Substitutions in a nanobody against a bacterial DUF4186 domain-containing protein

Target sequence: MNTFDPLFARLSRSPFRSRFRLGTKERQYCWDKGAEVIDQHAADFVAKRLAPAAPVNDGKQTPMRGHPVFIAQHATATCCRGCLAKWHNIAQGQPLSDEQQQYVVAVIHHWLVLQMNTP

Starting nanobody: QVQLQESGGGLVQPGGSLRLSCAASGFTFSLYWMSWVRQAPGEGREWVSSIDAIEGRTYYADSVKGRFTIARDNVKNTLYLLMDSLKSDDTAVYYCARNDPFRGNKVISWGQGTQVTVSS

The predicted pose of the binder on its target:
């Protein structure tokens, strides 16, 4: 059973969220680095940019392109604290706990796995 | 610090059954595809079975379909291989393996292996 099924069903119904895809360059980057390295990058981005109670430039910190993790964050609504509140029931105003950070990384990882295993 | 530790191997007669276990630590077990791979004496490693992380879908080599069952317990961080109707051809060292889901099932971690011997 996949605990992310309800979330991903909801994301699929969003015109904005459902349009994100990994392109050839991003897929190659994920292939070259492997899941362990990409997950480490995701954890670092989440810890530095999302986890603080009042992140600097919240809502504007996740680029729309470049690193595959950034694309995944926009696709999964893990790109800012407002998105985390709306889509993931993670309240604003408090730092993300270690468990919340691990949850966000797991959501990012799941989306990337789906992308890397789509023909 | 990634560790995969197999157990449950042994000597069994043809037609018998065994259950292999693989205790995993040092990584987030539930996020990774996991596999069993075996190596008979004097031969290369042969993929046996895999289970994905997303749907828990299972995959089997033709040589073991209908006889072997792969399973995982994400609470106990344990991978299993249930082997029924064992044949002498199944004699091998069985390895637990962690696959990279971004690299086409490339194995990125191996266990030490557990010996299965089917004595005729």
């Amino acid at each position: 059973m996949n605990t992310f099924d309800p979330l991903f069903a909801r994301l699929s119904r969003s015109p904005f969220r459902s349009r994100f895809r990994l392109g050839t360059k991003e897929r190659q980057y994920c292939w070259d680095k492997g899941a362990e390295v990409i997950d480490q990058h995701a954890a670092d981005f989440v810890a530095k940019r999302l986890a603080p109670a009042a992140p600097v430039n919240d809502g504007k910190q996740t680029p729309m392109r470049g690193h595959p993790v950034f694309i995944a964050q926009h696709a999964t609504a893990t790109c800012c604290r407002g998105c985390l509140a709306k889509w993931h029931n993670i309240a604003q105003g408090q730092p993300l706990s270690d468990e919340q950070q691990q949850y966000v990384v797991a959501v990012i990882h799941h989306w990337l796995v789906l992308q890397m295993n789509t023909p | 610090q990634v560790q995969l530790q197999e157990s449950g191997g042994g000597l069994v007669q043809p037609g018998g059954s065994l259950r292999l276990s693989c205790a995993a630590s040092g990584f987030t077990f539930s996020l990774y595809w996991m596999s069993w791979v075996r190596q008979a004496p004097g031969e290369g490693r042969e993929w046996v079975s895999s289970i994905d992380a997303i749907e828990g879908r299972t995959y089997y080599a033709d040589s073991v379909k209908g006889r072997f069952t792969i399973a995982r317990d994400n609470v106990k961080n344990t991978l299993y291989l249930l082997m029924d109707s064992l044949k002498s051809d199944d004699t091998a060292v069985y390895y637990c393996a962690r696959n990279d889901p971004f690299r086409g099932n490339k194995v990125i971690s191996w266990g030490q292996g557990t010996q299965v011997t089917v004595s005729s």

The site on the DUF4186 protein was mostly helical, formed by target residues between Cys30 and Asp39 and between Ala106 and Met116, with Asn2 on a loop. The nanobody met it with all three CDR loops. Numbering is sequential along each chain rather than by an antibody scheme. None of these nanobodies was made or assayed, so all structures and outcomes are computed.

The first design changed binder Leu31 to Phe in CDR1, Ile54 to Val in CDR2 and Phe102 to Leu in CDR3. On the target, Leu31 had touched Ala106 and His109; Ile54 had contacted Asn2, His110, Val113 and Leu114; and Phe102 had occupied a pocket lined by Cys30, Gly34, Ala35, Ile38, Leu112, Val113 and Met116. Together, the substitutions were predicted to stabilize the complex, and all three were kept. Phe31 additionally reached target Asp39, Val54 lost a backbone hydrogen bond to Asn2, and Leu102 retained the pocket contacts except Cys30 and Gly34. Packing may have improved overall, but no single substitution could be credited.

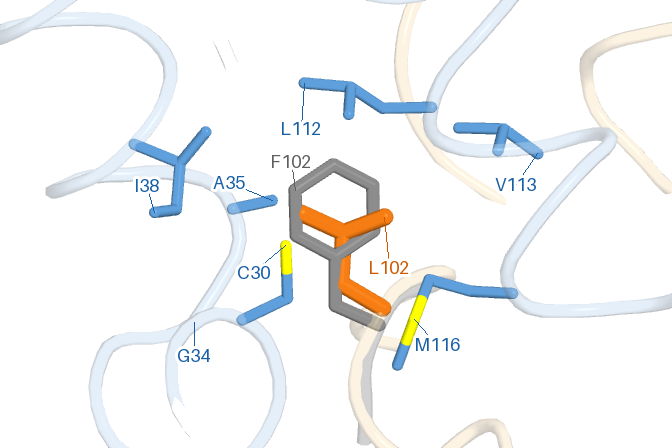
Binder Phe102 to Leu among target Ile38, Leu112, Val113 and Met116, with the old side chain gray, the new one orange and target residues blue. The close-ups each come from a single predicted structure, whose polar contacts are dashed; the text follows the consensus of the predictions, so the two can differ.

Next came binder Leu102 to Met, replacing a side chain that rested against target Ala35, Ile38, Leu112, Val113 and Met116. Predicted stability was about the same, so leucine stayed. Methionine touched the same residues, as suits a flexible hydrophobic chain of similar volume.

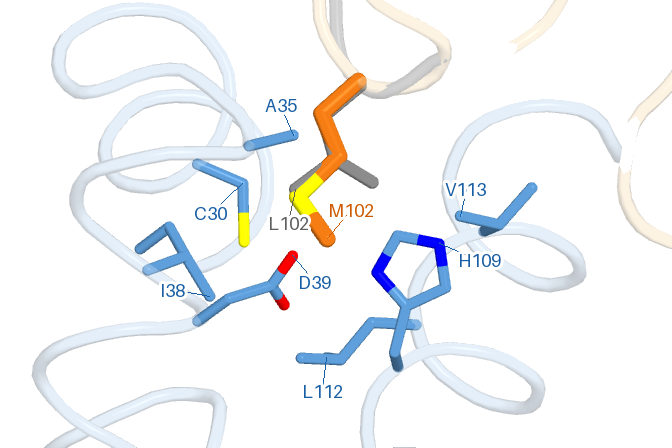
Binder Leu102 to Met near target Ala35, Ile38, Leu112 and Val113.

In the same pocket, binder Leu102 to Ile moved the side chain's branch closer to the backbone. This was predicted neither to stabilize nor to destabilize the complex appreciably, and leucine again stayed. Isoleucine traded target Leu112 for Cys30 and Gly34, suggesting some tolerance of shape.

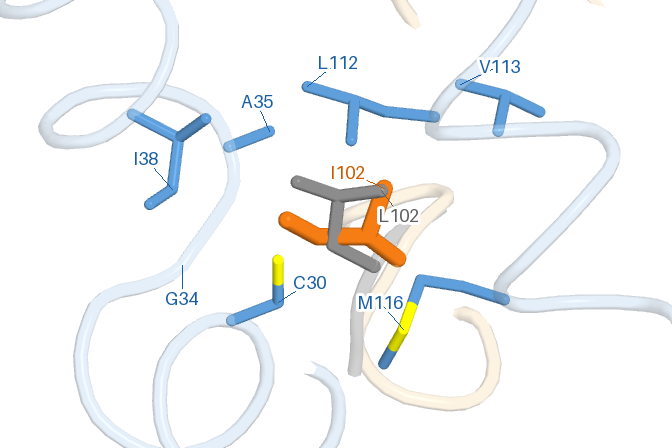
Binder Leu102 to Ile near target Cys30, Gly34, Ile38 and Leu112.

Binder Leu102 to Trp put a fused aromatic ring system into that pocket. It was predicted to destabilize the complex severely. Tryptophan touched the same target residues as isoleucine, but binder Tyr32, Val54 and Asp100 lost their packing against target Ala35, Val113 and Gly34, respectively. Its bulk probably displaced the surrounding interface.

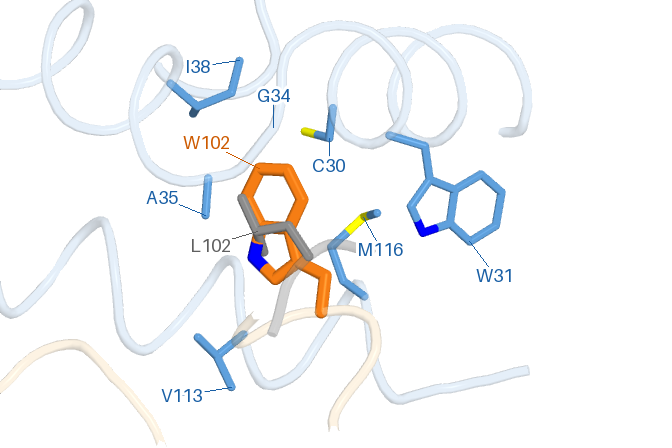
Binder Leu102 to Trp near target Gly34, Ala35, Ile38 and Val113.

Another design combined two reversions, Phe31 to Leu and Val54 to Ile, with Gly104 to Arg in CDR3. Phe31 had touched target Asp39, Ala106 and His109, Val54 had touched His110, Val113 and Leu114, and Gly104 had grazed Trp31. The combination was predicted to destabilize the complex. Leu31 lost the Asp39 contact, Ile54 regained its bond to Asn2 but left Leu114, and Arg104 only brushed target Trp31 and Asn117. The reversions, the arginine or both could have been responsible.

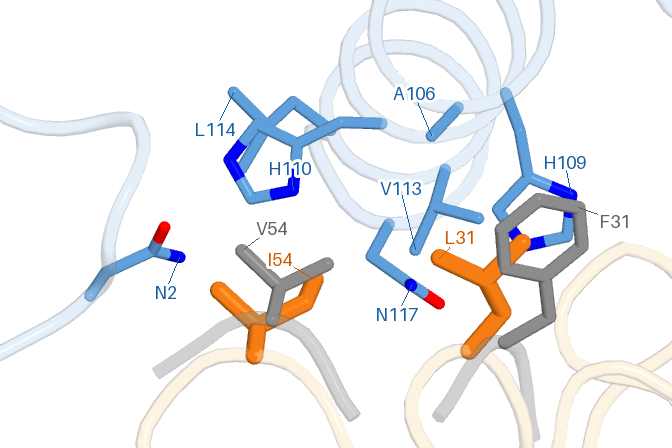
Binder Val54 to Ile and Phe31 to Leu near target Asn2, Ala106, His109 and His110.

Binder Ala53 to Gly removed a CDR2 methyl group that had no consistent contact with the target. The prediction was a more stable complex, making this the best design so far. Gly53 made no lasting contact either, but neighboring Val54 left target His110 and Val113 for Asn2. Binder Glu55 also hydrogen-bonded to Asn2, although it approached the like charge of target Asp5. Glycine's backbone freedom may have let the loop settle more comfortably.

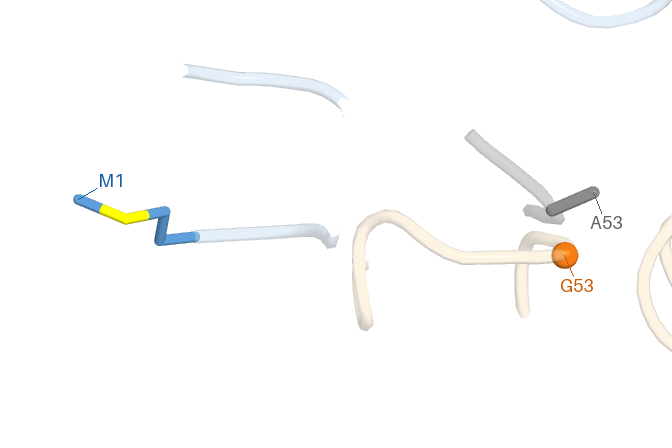
Binder Ala53 to Gly, shown with target Met1.

On that background, CDR3 received Asp100 to Trp, Leu102 to Met and Arg103 to Met. Asp100 had lain against target Gly34 and Ala35, hydrogen-bonding to the Ala35 backbone, while Leu102 had filled the pocket and Arg103 had touched target Trp31 and Gly34. The set was predicted to destabilize the complex greatly, and no reliable binding arrangement emerged. Since Met102 alone had been tolerated earlier, suspicion fell on the other two. Aspartate can accept a hydrogen bond from a backbone amide at the start of a helix, which a tryptophan side chain cannot replace.

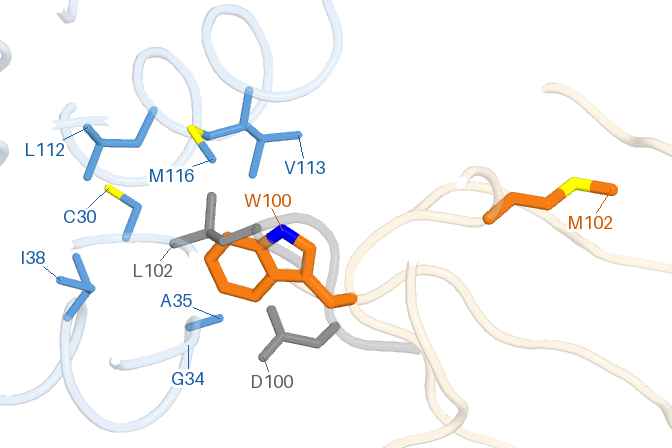
Binder Leu102 to Met and Asp100 to Trp, overlaid on the earlier design's pose near target Gly34, Ala35 and Ile38.

Binder Glu55 to Leu removed both the hydrogen bond to target Asn2 and the negative charge near Asp5. The net predicted effect was destabilizing. Leu55 packed against target Leu114, and binder Val54 returned to His110 and Val113. The added hydrophobic contact apparently did not repay the loss of the earlier polar arrangement.

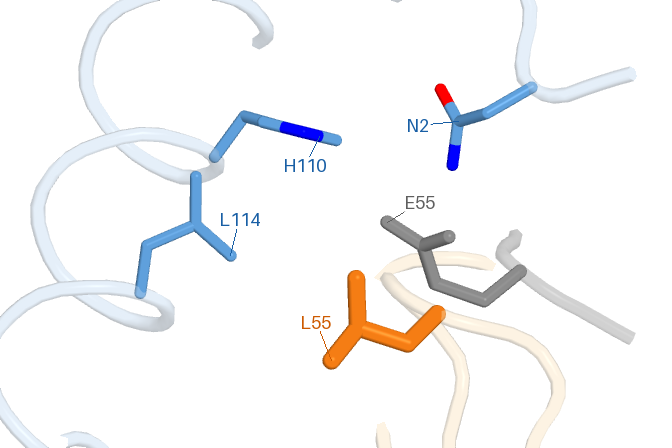
Binder Glu55 to Leu near target Asn2, His110 and Leu114.

The next design changed binder Tyr32 to Trp, Glu55 to Asn and Gly104 to Glu, at positions that had contacted target Ala35, Asn2 and, faintly, Trp31. It was predicted to destabilize the complex substantially. Trp32 added target Glu36 and Glu104 leaned on Trp31, while Asn55 only skimmed Asn2 and its surroundings. The lost hydrogen bond or lost glycine may have mattered, but their effects could not be separated.

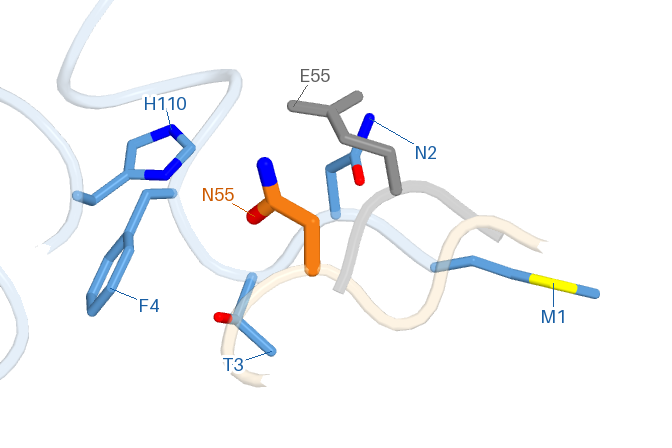
Binder Glu55 to Asn near target Asn2, Thr3, Phe4 and His110.

Binder Gly104 to Ala added just a methyl group where glycine had grazed target Trp31. This was predicted to destabilize the complex. Alanine packed against Trp31, but binder Glu55 lost its bond to target Asn2. The local contact did not explain the result; CDR3 may have needed a backbone shape that glycine adopts most easily.

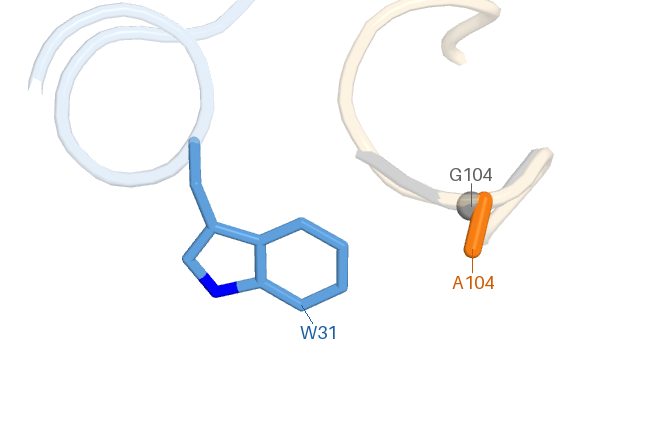
Binder Gly104 to Ala beside target Trp31.

Phe31 to Gln, Val54 to Asn and Asp100 to Trp then altered all three binder loops. Phe31 had been covering target Asp39, Val105, Ala106 and His109, Val54 touching Asn2, and Asp100 bonding to Ala35. A large destabilization was predicted, and the nanobody could not be placed with confidence. Both designs containing Trp100 ended this way, which implicated it without isolating it.

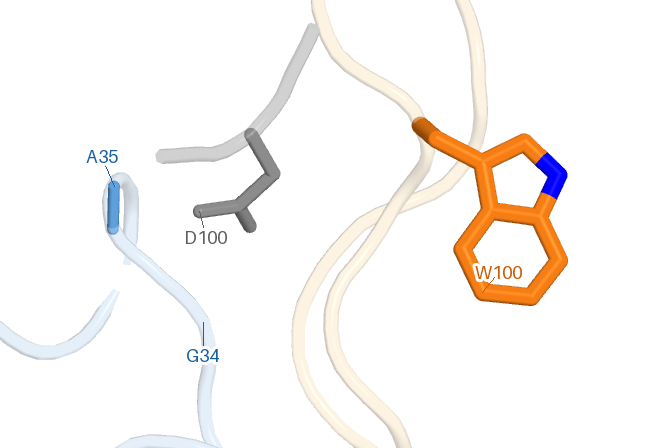
Binder Asp100 to Trp, overlaid on the earlier design's pose beside target Gly34 and Ala35.

Binder Arg98 to Phe replaced the CDR3 residue that formed a salt bridge with target Glu36. It was predicted to destabilize the complex strongly. Phenylalanine found no stable partner, and new hydrogen bonds from binder Tyr32 to target Ala35 and Asp39 apparently could not make up for the charge pair.

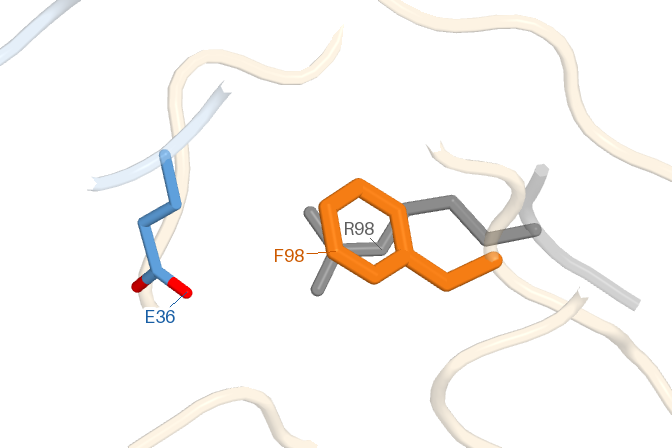
Binder Arg98 to Phe beside target Glu36.

Binder Arg98 to His put a polar ring in place of the same salt-bridging side chain. Here too the complex was predicted to be far less stable. Histidine scarcely reached target Glu36, probably because it is shorter and mostly uncharged at neutral pH.

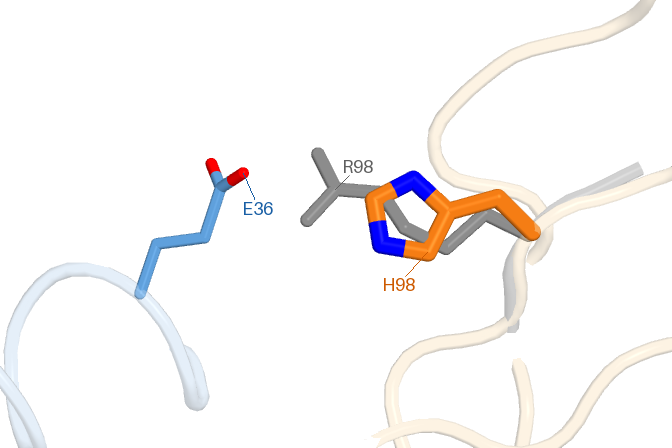
Binder Arg98 to His beside target Glu36.

A further design made Val54 to Ser, Arg98 to Lys and Gly104 to Ser, at binder positions facing target Asn2, Glu36 and Trp31. It was predicted to destabilize the complex. Lys98 kept the salt bridge, Ser54 made only glancing contacts, and Ser104 rested on Trp31. The retained charge may explain why the penalty was smaller than with Phe98 or His98, though lysine was not tested alone.

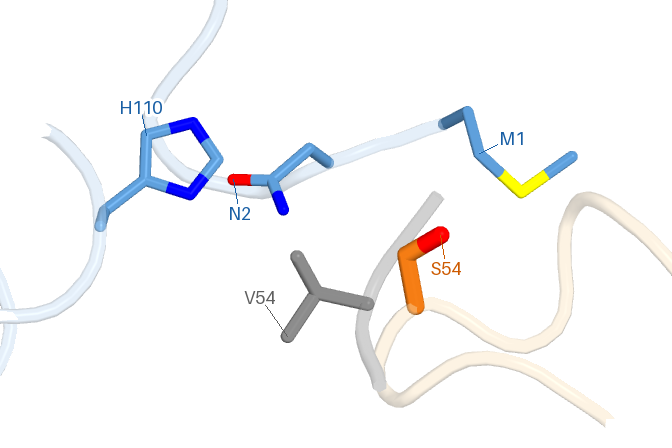
Binder Val54 to Ser near target Met1, Asn2 and His110.

Binder Asn105 to Gly removed a CDR3 side chain at a position that had only brushed target Asn117. This was predicted to stabilize the complex and was carried forward. Gly105 had no persistent target contact, but binder Trp33 now packed against Asn117, while Glu55 lost both its bond to target Asn2 and its proximity to Asp5. The smaller, more flexible residue may have made room for Trp33.

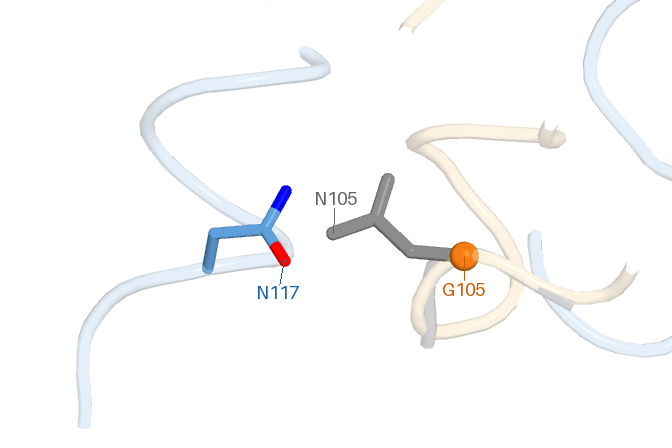
Binder Asn105 to Gly beside target Asn117.

The best design so far then received Phe31 to Ala, Trp33 to Leu and Val54 to His. These residues had touched the target patch around Ala106 and His109, Asn117 and Asn2, respectively. The trio was predicted to destabilize the complex markedly. Ala31 retained only His109, Leu33 lost steady contact, and binder Pro101 lost a backbone hydrogen bond to Asn117, although His54 added target Phe4 and His110. Losing two aromatic surfaces from CDR1 was a plausible cause.

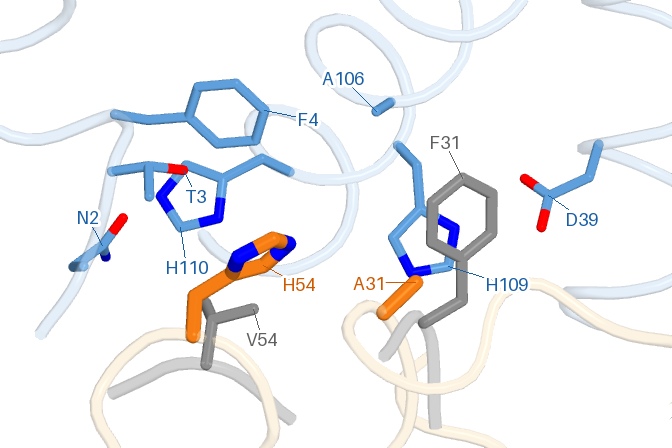
Binder Phe31 to Ala and Val54 to His near target Asn2, Phe4, Asp39 and His109.

The best design overall carried Leu31 to Phe, Ala53 to Gly, Ile54 to Val, Phe102 to Leu and Asn105 to Gly. It was predicted to form a far more stable complex than the starting nanobody, with a confidently modelled interface.

Final sequence: QVQLQESGGGLVQPGGSLRLSCAASGFTFSFYWMSWVRQAPGEGREWVSSIDGVEGRTYYADSVKGRFTIARDNVKNTLYLLMDSLKSDDTAVYYCARNDPLRGGKVISWGQGTQVTVSS

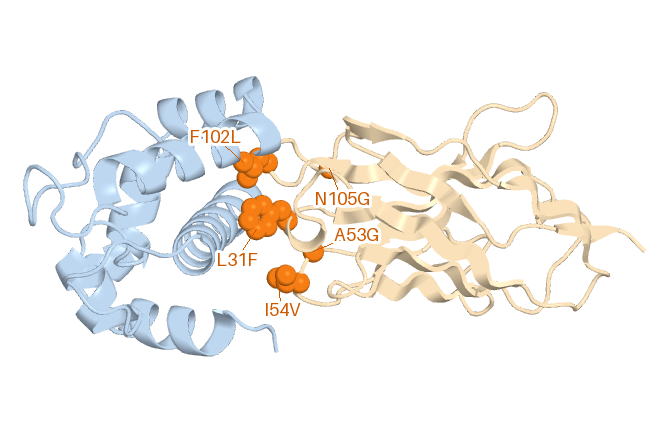
The final complex, with the target pale blue, the binder pale orange and the side chains that differ from the start as orange spheres.

Against this target, the predictions favored a long, positively charged side chain at binder position 98 to pair with target Glu36, and a medium-sized hydrophobic one (Leu, Ile or Met) at 102 for the pocket around target Ile38, Val113 and Met116. Evidence from combined substitutions also supported binder Asp100 against the target Ala35 backbone, and aromatic residues at 31 and 33 against target His109 and Asn117. Glycine was favored at binder positions 53, 104 and 105, probably for loop shape rather than direct contact. The changes to avoid were removing the charge at 98, putting tryptophan at 102 and probably at 100, placing leucine at 55, and adding a side chain at 104, even where these created new contacts.